Reading a minibinder interface on HU

The binder covered a mixed surface on the HU family DNA-binding protein of Buchnera aphidicola: a largely hydrophobic helical face, the edge of a sheet, and an extended arm bearing both greasy and charged side chains.

Target sequence: MVTSELCQKIAQKKNNLSIKFINLIVKKIIKIMVITLESGLPIQIRGFGSFYLKYLYPRILIDPTNLNKRLISETYVTRFRLSKKIKCILNI

Starting design, a minibinder of 89 residues: SYFFDRADRIVKEVAKKQGSDASGVQVEDNIFVVVVPEKKLDIYIYEWDDGYEMLLKSKRTDRLMFLFDGKDMEDALDFLYIFLDGLVS

Backbone model:
Amino acid sequence: MVTSELCQKIAQKKNNLSIKFINLIVKKIIKIMVITLESGLPIQIRGFGSFYLKYLYPRILIDPTNLNKRLISETYVTRFRLSKKIKCILNI
Amino acid sequence: SYFFDRADRIVKEVAKKQGSDASGVQVEDNIFVVVVPEKKLDIYIYEWDDGYEMLLKSKRTDRLMFLFDGKDMEDALDFLYIFLDGLVS
Repeated sequence: MVTSELCQKIAQKKNNLSIKFINLIVKKIIKIMVITLESGLPIQIRGFGSFYLKYLYPRILIDPTNLNKRLISETYVTRFRLSKKIKCILNI
Repeated sequence: SYFFDRADRIVKEVAKKQGSDASGVQVEDNIFVVVVPEKKLDIYIYEWDDGYEMLLKSKRTDRLMFLFDGKDMEDALDFLYIFLDGLVS
């Protein structure tokens, strides 16, 4: 199953859900992502996405306000993955 | 780059729509940063040879969250729009 085929199936089933309601949920999830980032605590939102650790290769961060460069060594960072169902409903 | 030009247009559109102070700046050949001062967050956007990557950084806590990894430019731009629009709404 490719993403486009899954999106079509979800679009057919979402007749029971308002697109506007789904957009509100996604905006709430984004705010929860910020809270999770700030707290460092794991949070799971069943049915809409999950937080997990992803390996991050070394890279440079630059604060554009003061141009300080910081090299980030290899590490694990938190990632939120939105479910494919919700991506399809939002046309992402 | 074309990708960063498109990203900058998205940032300006969302900032105008939501009344946000968000702005974008290219800081290296392959790095574009969306600054969201009212949230004390930055979005780091990387253009790699084989795709696009985005991280969220808290300026308050200095923590990172991985947001996006993908090869398709339009998917990356769509993600940026949805995420930023939700962030500053």

All structures and binding effects described here were computed, and none was measured. Each trial changed the reference, meaning the best design up to that point, and was compared with it.

The first trial changed D to R at position 42, a binder strand residue that only grazed the target's P64. In the model, the complex was destabilized. The variant had no dependable pose, so any reason is tentative, but a long, positive side chain may have suited this basic target poorly.

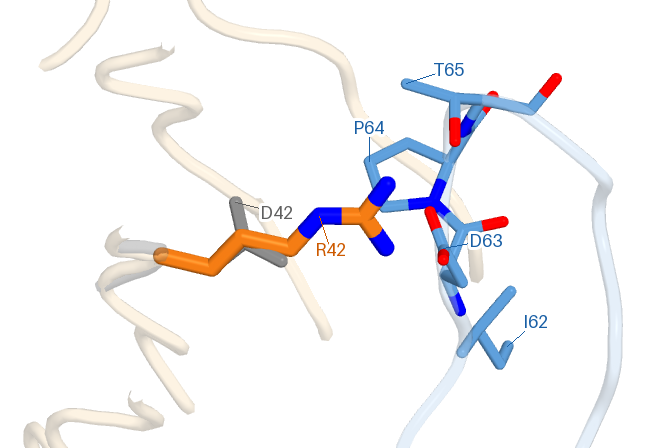
D to R at position 42, overlaid on the reference pose near target I62, D63, P64 and T65, with the old side chain gray, the new one orange and target residues blue. The close-ups each come from a single predicted structure, whose polar contacts are dashed; the discussion ignores those that don't recur across predictions.

The second trial changed F to W at position 83, in the binder's second helix, where phenylalanine lay against target I30 and M33. The binder was predicted to hold on more loosely than the reference. Its placement was uncertain, and the larger indole ring may have crowded this hydrophobic patch.

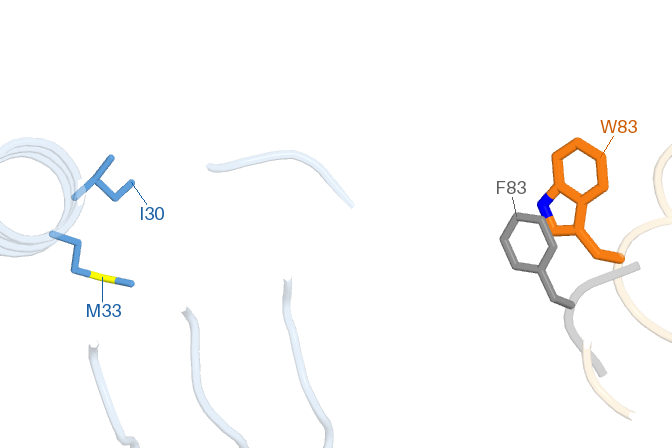
F to W at position 83, beside target I30 and M33.

The third trial paired W to M at position 48, which brushed target R59, with F to H at position 83, over target I30 and M33. The prediction suggested that this binder may well bind less avidly, and it gave no reliable pose. Histidine is more polar than phenylalanine and plausibly a poorer partner for greasy side chains, though either change could have been responsible.

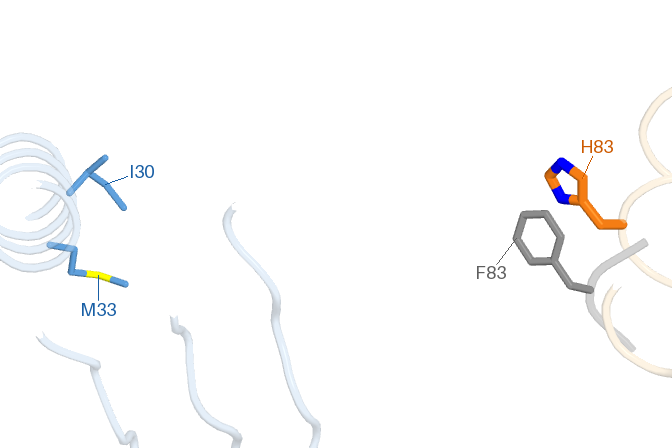
F to H at position 83, beside target I30 and M33.

The fourth trial made Y to L at position 44 and S to E at position 58. The tyrosine rested on target L61 and I62 and hydrogen-bonded to the I62 backbone, while the serine touched target L37 and hydrogen-bonded to E38. When the pair was modeled, the complex was destabilized. No trustworthy pose emerged. Leucine lacks the tyrosine hydroxyl, and glutamate might repel target E38, but the two effects were not separated.

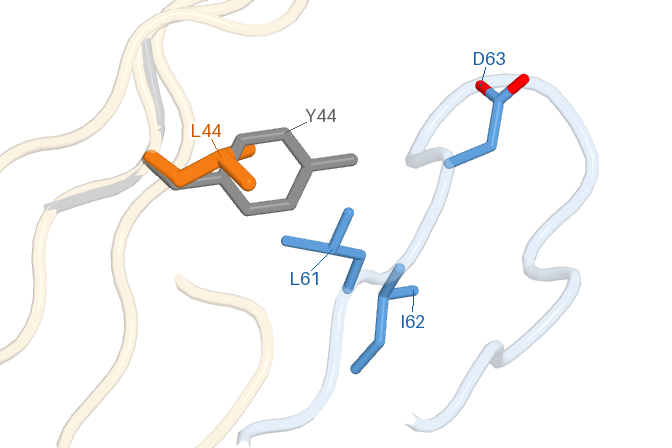
Y to L at position 44, overlaid on the reference pose near target L61, I62 and D63.

The fifth trial changed S to K at position 58 alone, replacing the same serine beside target L37 and E38. The predicted hold was looser than that of the reference, and the pose was again doubtful. Lysine could in principle pair with target E38, so room may have mattered more than charge here.

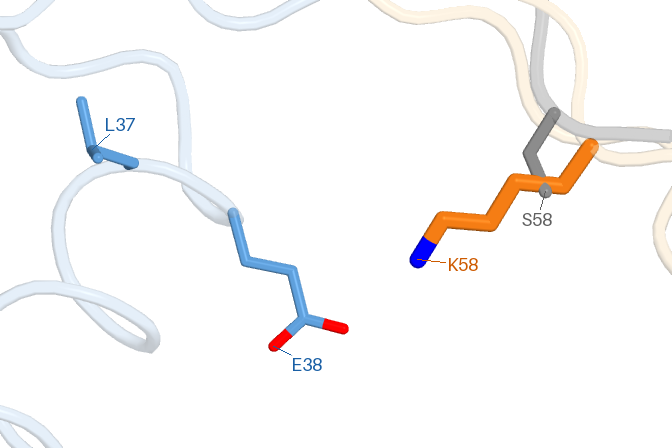
S to K at position 58, beside target L37 and E38.

The sixth trial changed K to H at position 57, where the binder's lysine lay on target L61 with its positive charge close to target R70. By the prediction, this binder may well bind far more avidly, and it became the reference. Histidine made only light contact with target L37, L61 and R70. Elsewhere, binder D69 gained a salt bridge to target R79, and binder L64 left target V77. A shorter, mostly neutral side chain may have eased repulsion and let the neighboring strands settle, although the contacts did not establish which mattered.

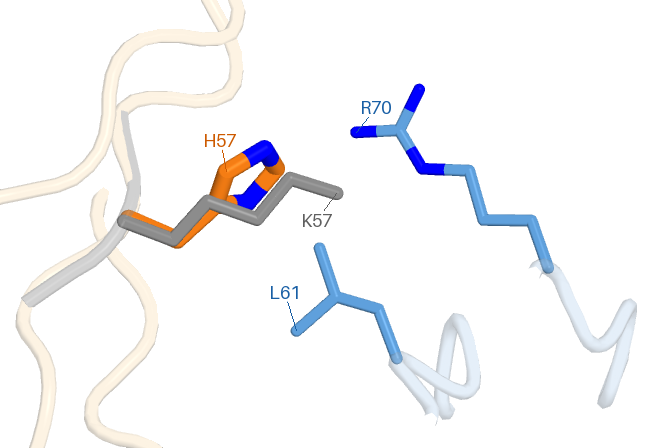
K to H at position 57, beside target L61 and R70.

The seventh trial combined E to Q at position 28 with L to F at position 56. The glutamate lay against target I62 and formed a salt bridge with K69, and the leucine sat on target L37. The modeled complex was strongly destabilized, with no reliable placement of the binder. Lost charge pairing or an oversized ring against the target helix could each have contributed.

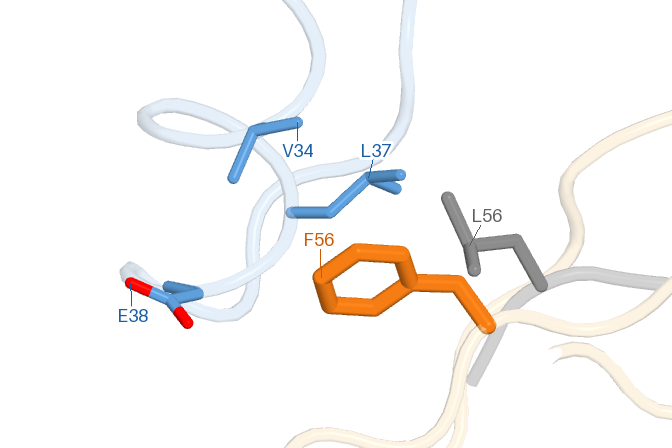
L to F at position 56, beside target V34, L37 and E38.

The eighth trial made G to L at position 24, which had no consistent target contact, and K to R at position 59, a binder loop residue salt-bridged to target D63. The binder was predicted to hold on more tightly, and both changes were carried forward in the new reference. Binder L24 still made no steady contact, arginine kept the bridge, and binder D69 lost a bridge to target K54. These contacts did not explain the gain. Leucine might have steadied the binder's strand, since glycine favors strands poorly, but neither change could be credited alone.

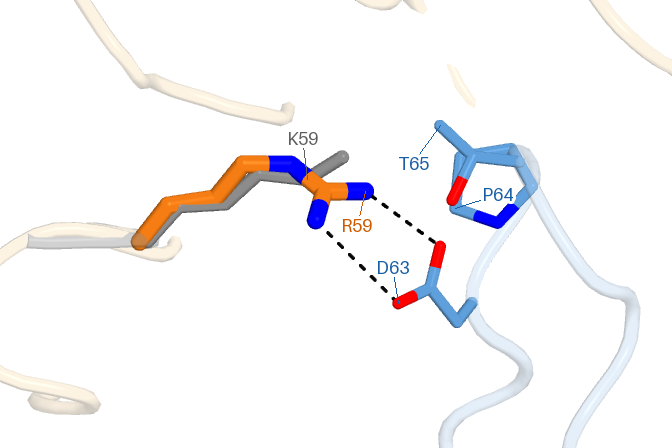
K to R at position 59, beside target D63, P64 and T65.

The ninth trial changed S to A at position 89, the binder's last residue, which skimmed target K27. The model suggested that it may well bind just as before, so the reference stayed. Alanine settled against target K27, and binder D69 regained its bridge to target K54. A small contact at a chain end probably added little.

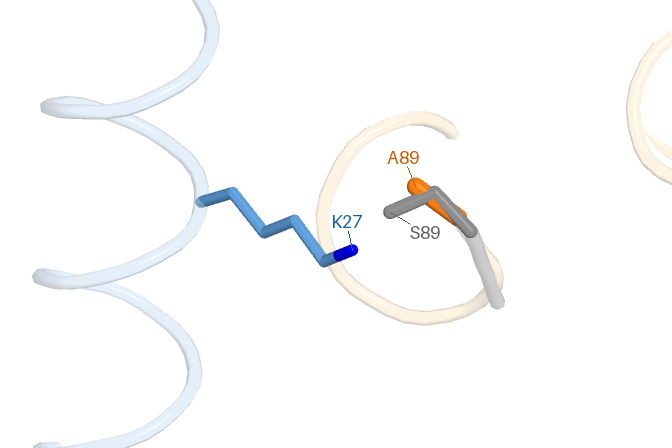
S to A at position 89, beside target K27.

The tenth trial changed R to N at position 59, replacing the binder's partner for target D63. In the model, the stability of the complex was essentially unaffected, and the change was not kept. Asparagine had no steady target contact, binder V25 left target P64, and binder D69 paired with target K54. The loop's salt bridge thus seemed dispensable, perhaps because water competes well for such charges.

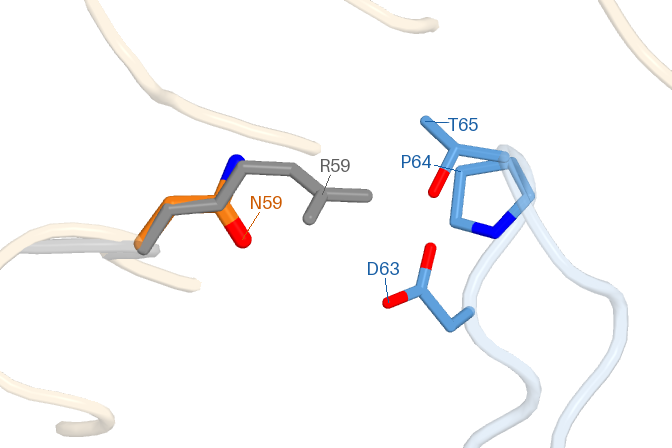
R to N at position 59, beside target D63, P64 and T65.

The eleventh trial paired E to Y at position 28, next to target I62 and K69, with L to F at position 55, which rested on target L56. The predicted grip was much looser than that of the reference. The pose could not be trusted, so it was only a guess that one or both aromatic rings were too bulky for their sites along the target's arm.

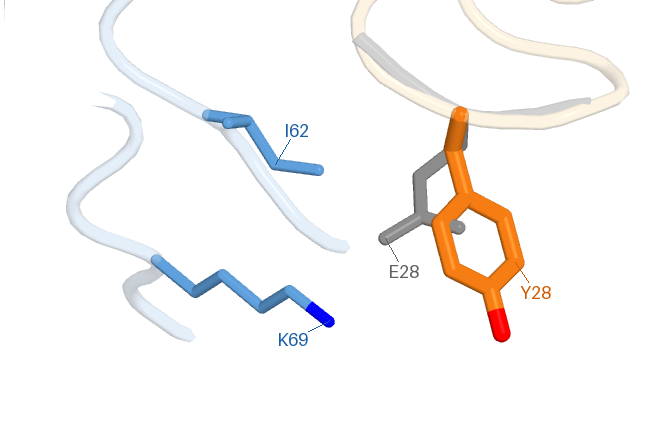
E to Y at position 28, overlaid on the reference pose near target I62 and K69.

The twelfth trial made F to E at position 66 and G to V at position 86. The phenylalanine lay across target K54, L56 and R79 and shared a backbone hydrogen bond with T78, while the glycine barely reached target K27 and I30. The computation indicated that this binder may well bind far less avidly. Glutamate kept the backbone bond and bridged to target K54, but lost target L56. Valine pressed on target K27 and I30, binder L87 lost I30, and binder D69 switched from target R79 to K54. New charge pairs apparently could not make up for lost aromatic packing, a displaced helix, or both.

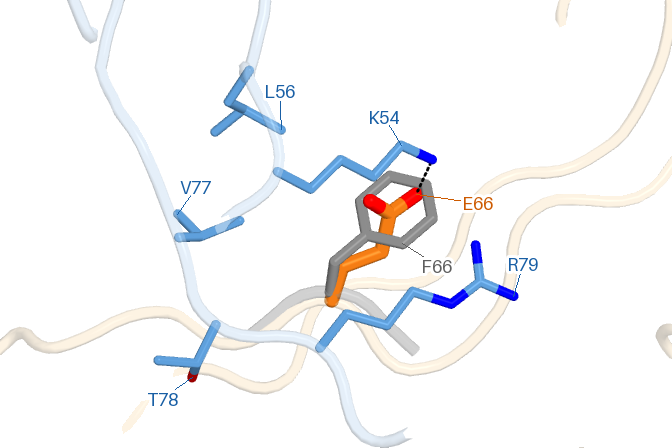
F to E at position 66, beside target K54, L56, V77, T78 and R79.

The thirteenth trial changed H to R at position 57, where histidine lightly touched target L37 and R70. When this was modeled, the complex was about as stable as before, and histidine stayed. Arginine brought positive charge back near target R70 but also formed a salt bridge with D63. Binder D69 paired with target K54, and binder V25 left target P64. The bridge to D63, which lysine had not made from this position, may have offset the repulsion, so positive charge alone did not decide the result.

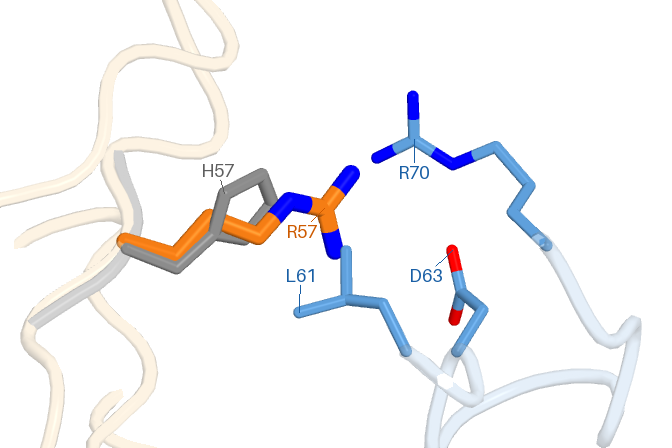
H to R at position 57, beside target L61, D63 and R70.

The fourteenth trial changed F to Y at position 68, a binder strand residue that grazed target R79. The binder was predicted to hold on about as tightly as the reference, which remained in place. Tyrosine made the same faint contact, and its hydroxyl apparently found no useful partner.

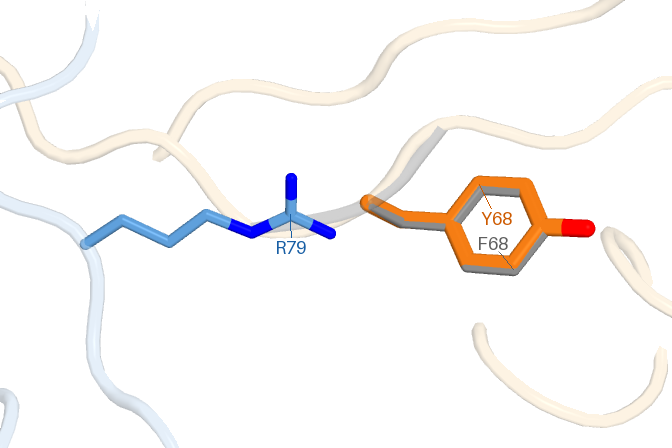
F to Y at position 68, beside target R79.

The fifteenth trial changed E to D at position 28, shortening the acid that touched target I62 and paired with K69. According to the model, this binder may well bind much as before, and the change was set aside. Aspartate kept the contact with I62 but lost the bridge, suggesting that this charge pair contributed little.

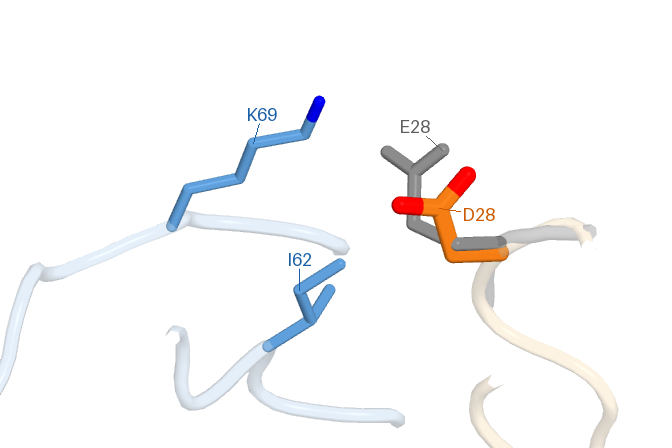
E to D at position 28, beside target I62 and K69.

The sixteenth trial changed V to A at position 25, one of the binder valines around target P64. The modeled complex was largely unaffected, and valine was retained. Alanine only brushed the proline, and binder V27 lost target L67. Binder V33 and V35 probably still covered P64 well enough.

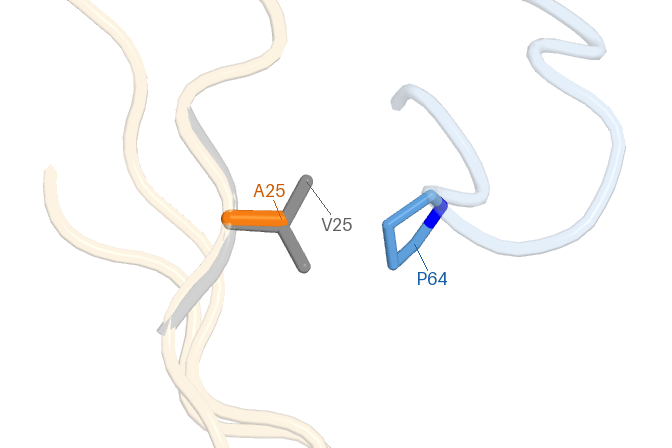
V to A at position 25, beside target P64.

The seventeenth trial combined L to A at position 55, which lay on target L56, with R to L at position 59, which bridged to target D63. The computed hold was far looser than that of the reference. Neither new residue made steady target contact. Binder H57 moved onto target L61, while binder L64 lost L61 and binder Y44 lost its packing on target I62. Since asparagine had been tolerated at position 59, trimming binder L55 was the likelier cause, though leucine in the loop might have carried its own cost.

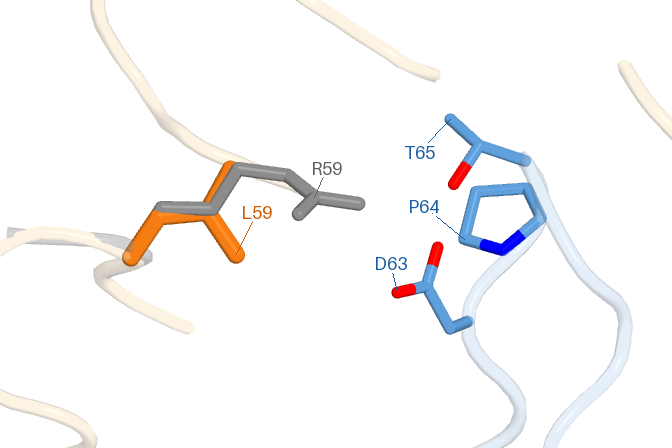
R to L at position 59, beside target D63, P64 and T65.

The eighteenth trial made Y to E at position 44, which gripped target L61 and I62, and L to Q at position 67, which skimmed target M33 and R79. The prediction was that this binder may well bind much less avidly. Glutamate hardly touched L61 and I62, and the hydrogen bond to the I62 backbone was gone. Glutamine lay against target K54 and R79, hydrogen-bonded to K54, and made backbone bonds with target T78 and F80. Elsewhere, binder Y46 lost its bond to target I60, binder L55 left target L56, and binder K17 and K39 approached the like charges of target K27 and K31. The binder seemed to have shifted, loosening its hold on the arm, and either change could have driven that.

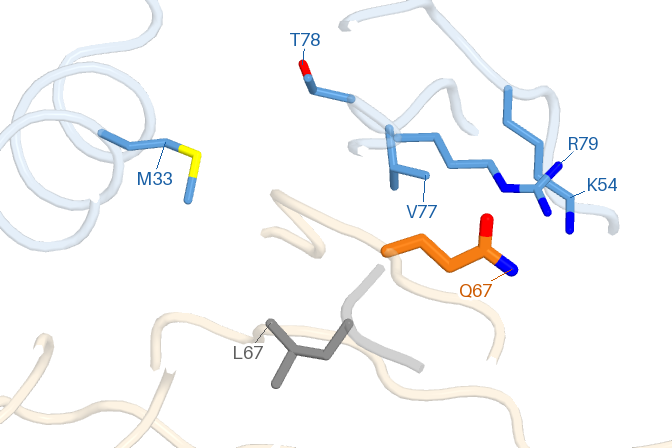
L to Q at position 67, beside target M33, K54, V77, T78 and R79.

The nineteenth trial paired W to Y at position 48 with S to W at position 89, residues in light contact with target R59 and K27, respectively. In the model, the complex was severely destabilized and had no dependable pose. The tryptophan at 48 may have supported the binder's sheet, or the new one at 89 may have crowded the target helix, but the contacts left this unresolved.

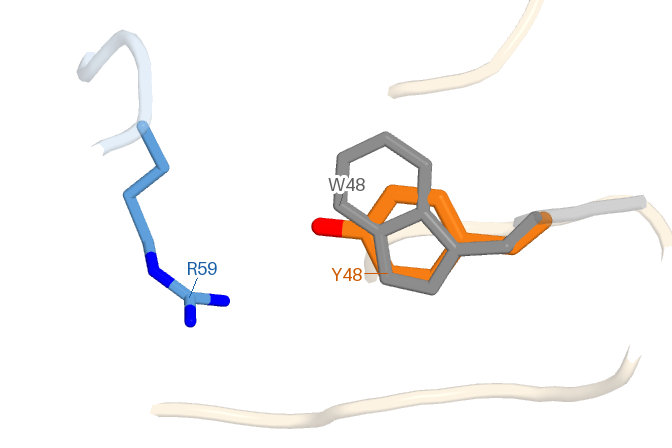
W to Y at position 48, beside target R59.

The best design overall came from the eighth trial and carried G to L at position 24, K to H at position 57 and K to R at position 59. It was predicted to bind far better than the starting design, with a confidently modeled interface.

Final design: SYFFDRADRIVKEVAKKQGSDASLVQVEDNIFVVVVPEKKLDIYIYEWDDGYEMLLHSRRTDRLMFLFDGKDMEDALDFLYIFLDGLVS

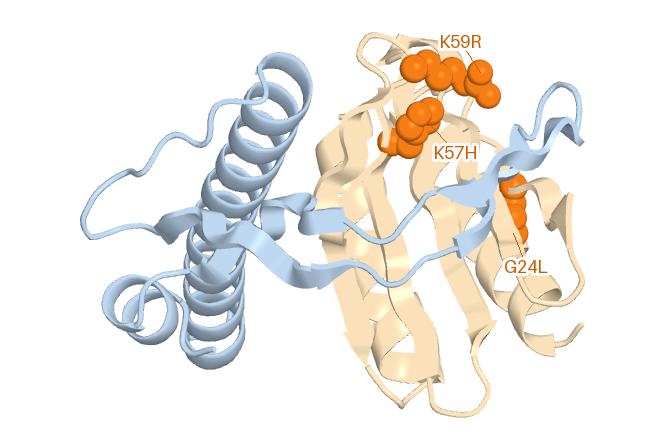
The whole final complex, with the target pale blue, the binder pale orange and the side chains that differ from the start as orange spheres.

The predictions favored well-fitted hydrophobic cover across this target. On its helix, binder F83 and L87 covered I30, while binder M65 and L56 covered L37. At its sheet, binder F66 supplied an aromatic ring and a backbone bond to T78, and binder L55 met target L56. Along its arm, binder Y44 and Y46 combined packing with hydrogen bonds to the target backbone, and binder valines surrounded P64. Support for individual residues among these came mostly from contacts and paired changes.

Among single changes, the predictions favored phenylalanine over tryptophan at binder position 83, a small serine over lysine at 58, and aspartate over arginine at 42. Near target R70, they favored histidine at binder position 57, or an arginine able to reach target D63, over lysine. The salt bridges from binder positions 28 and 59 appeared optional. What the predictions discouraged was adding bulk at close contacts and giving up aromatic or leucine packing, even where new polar contacts formed.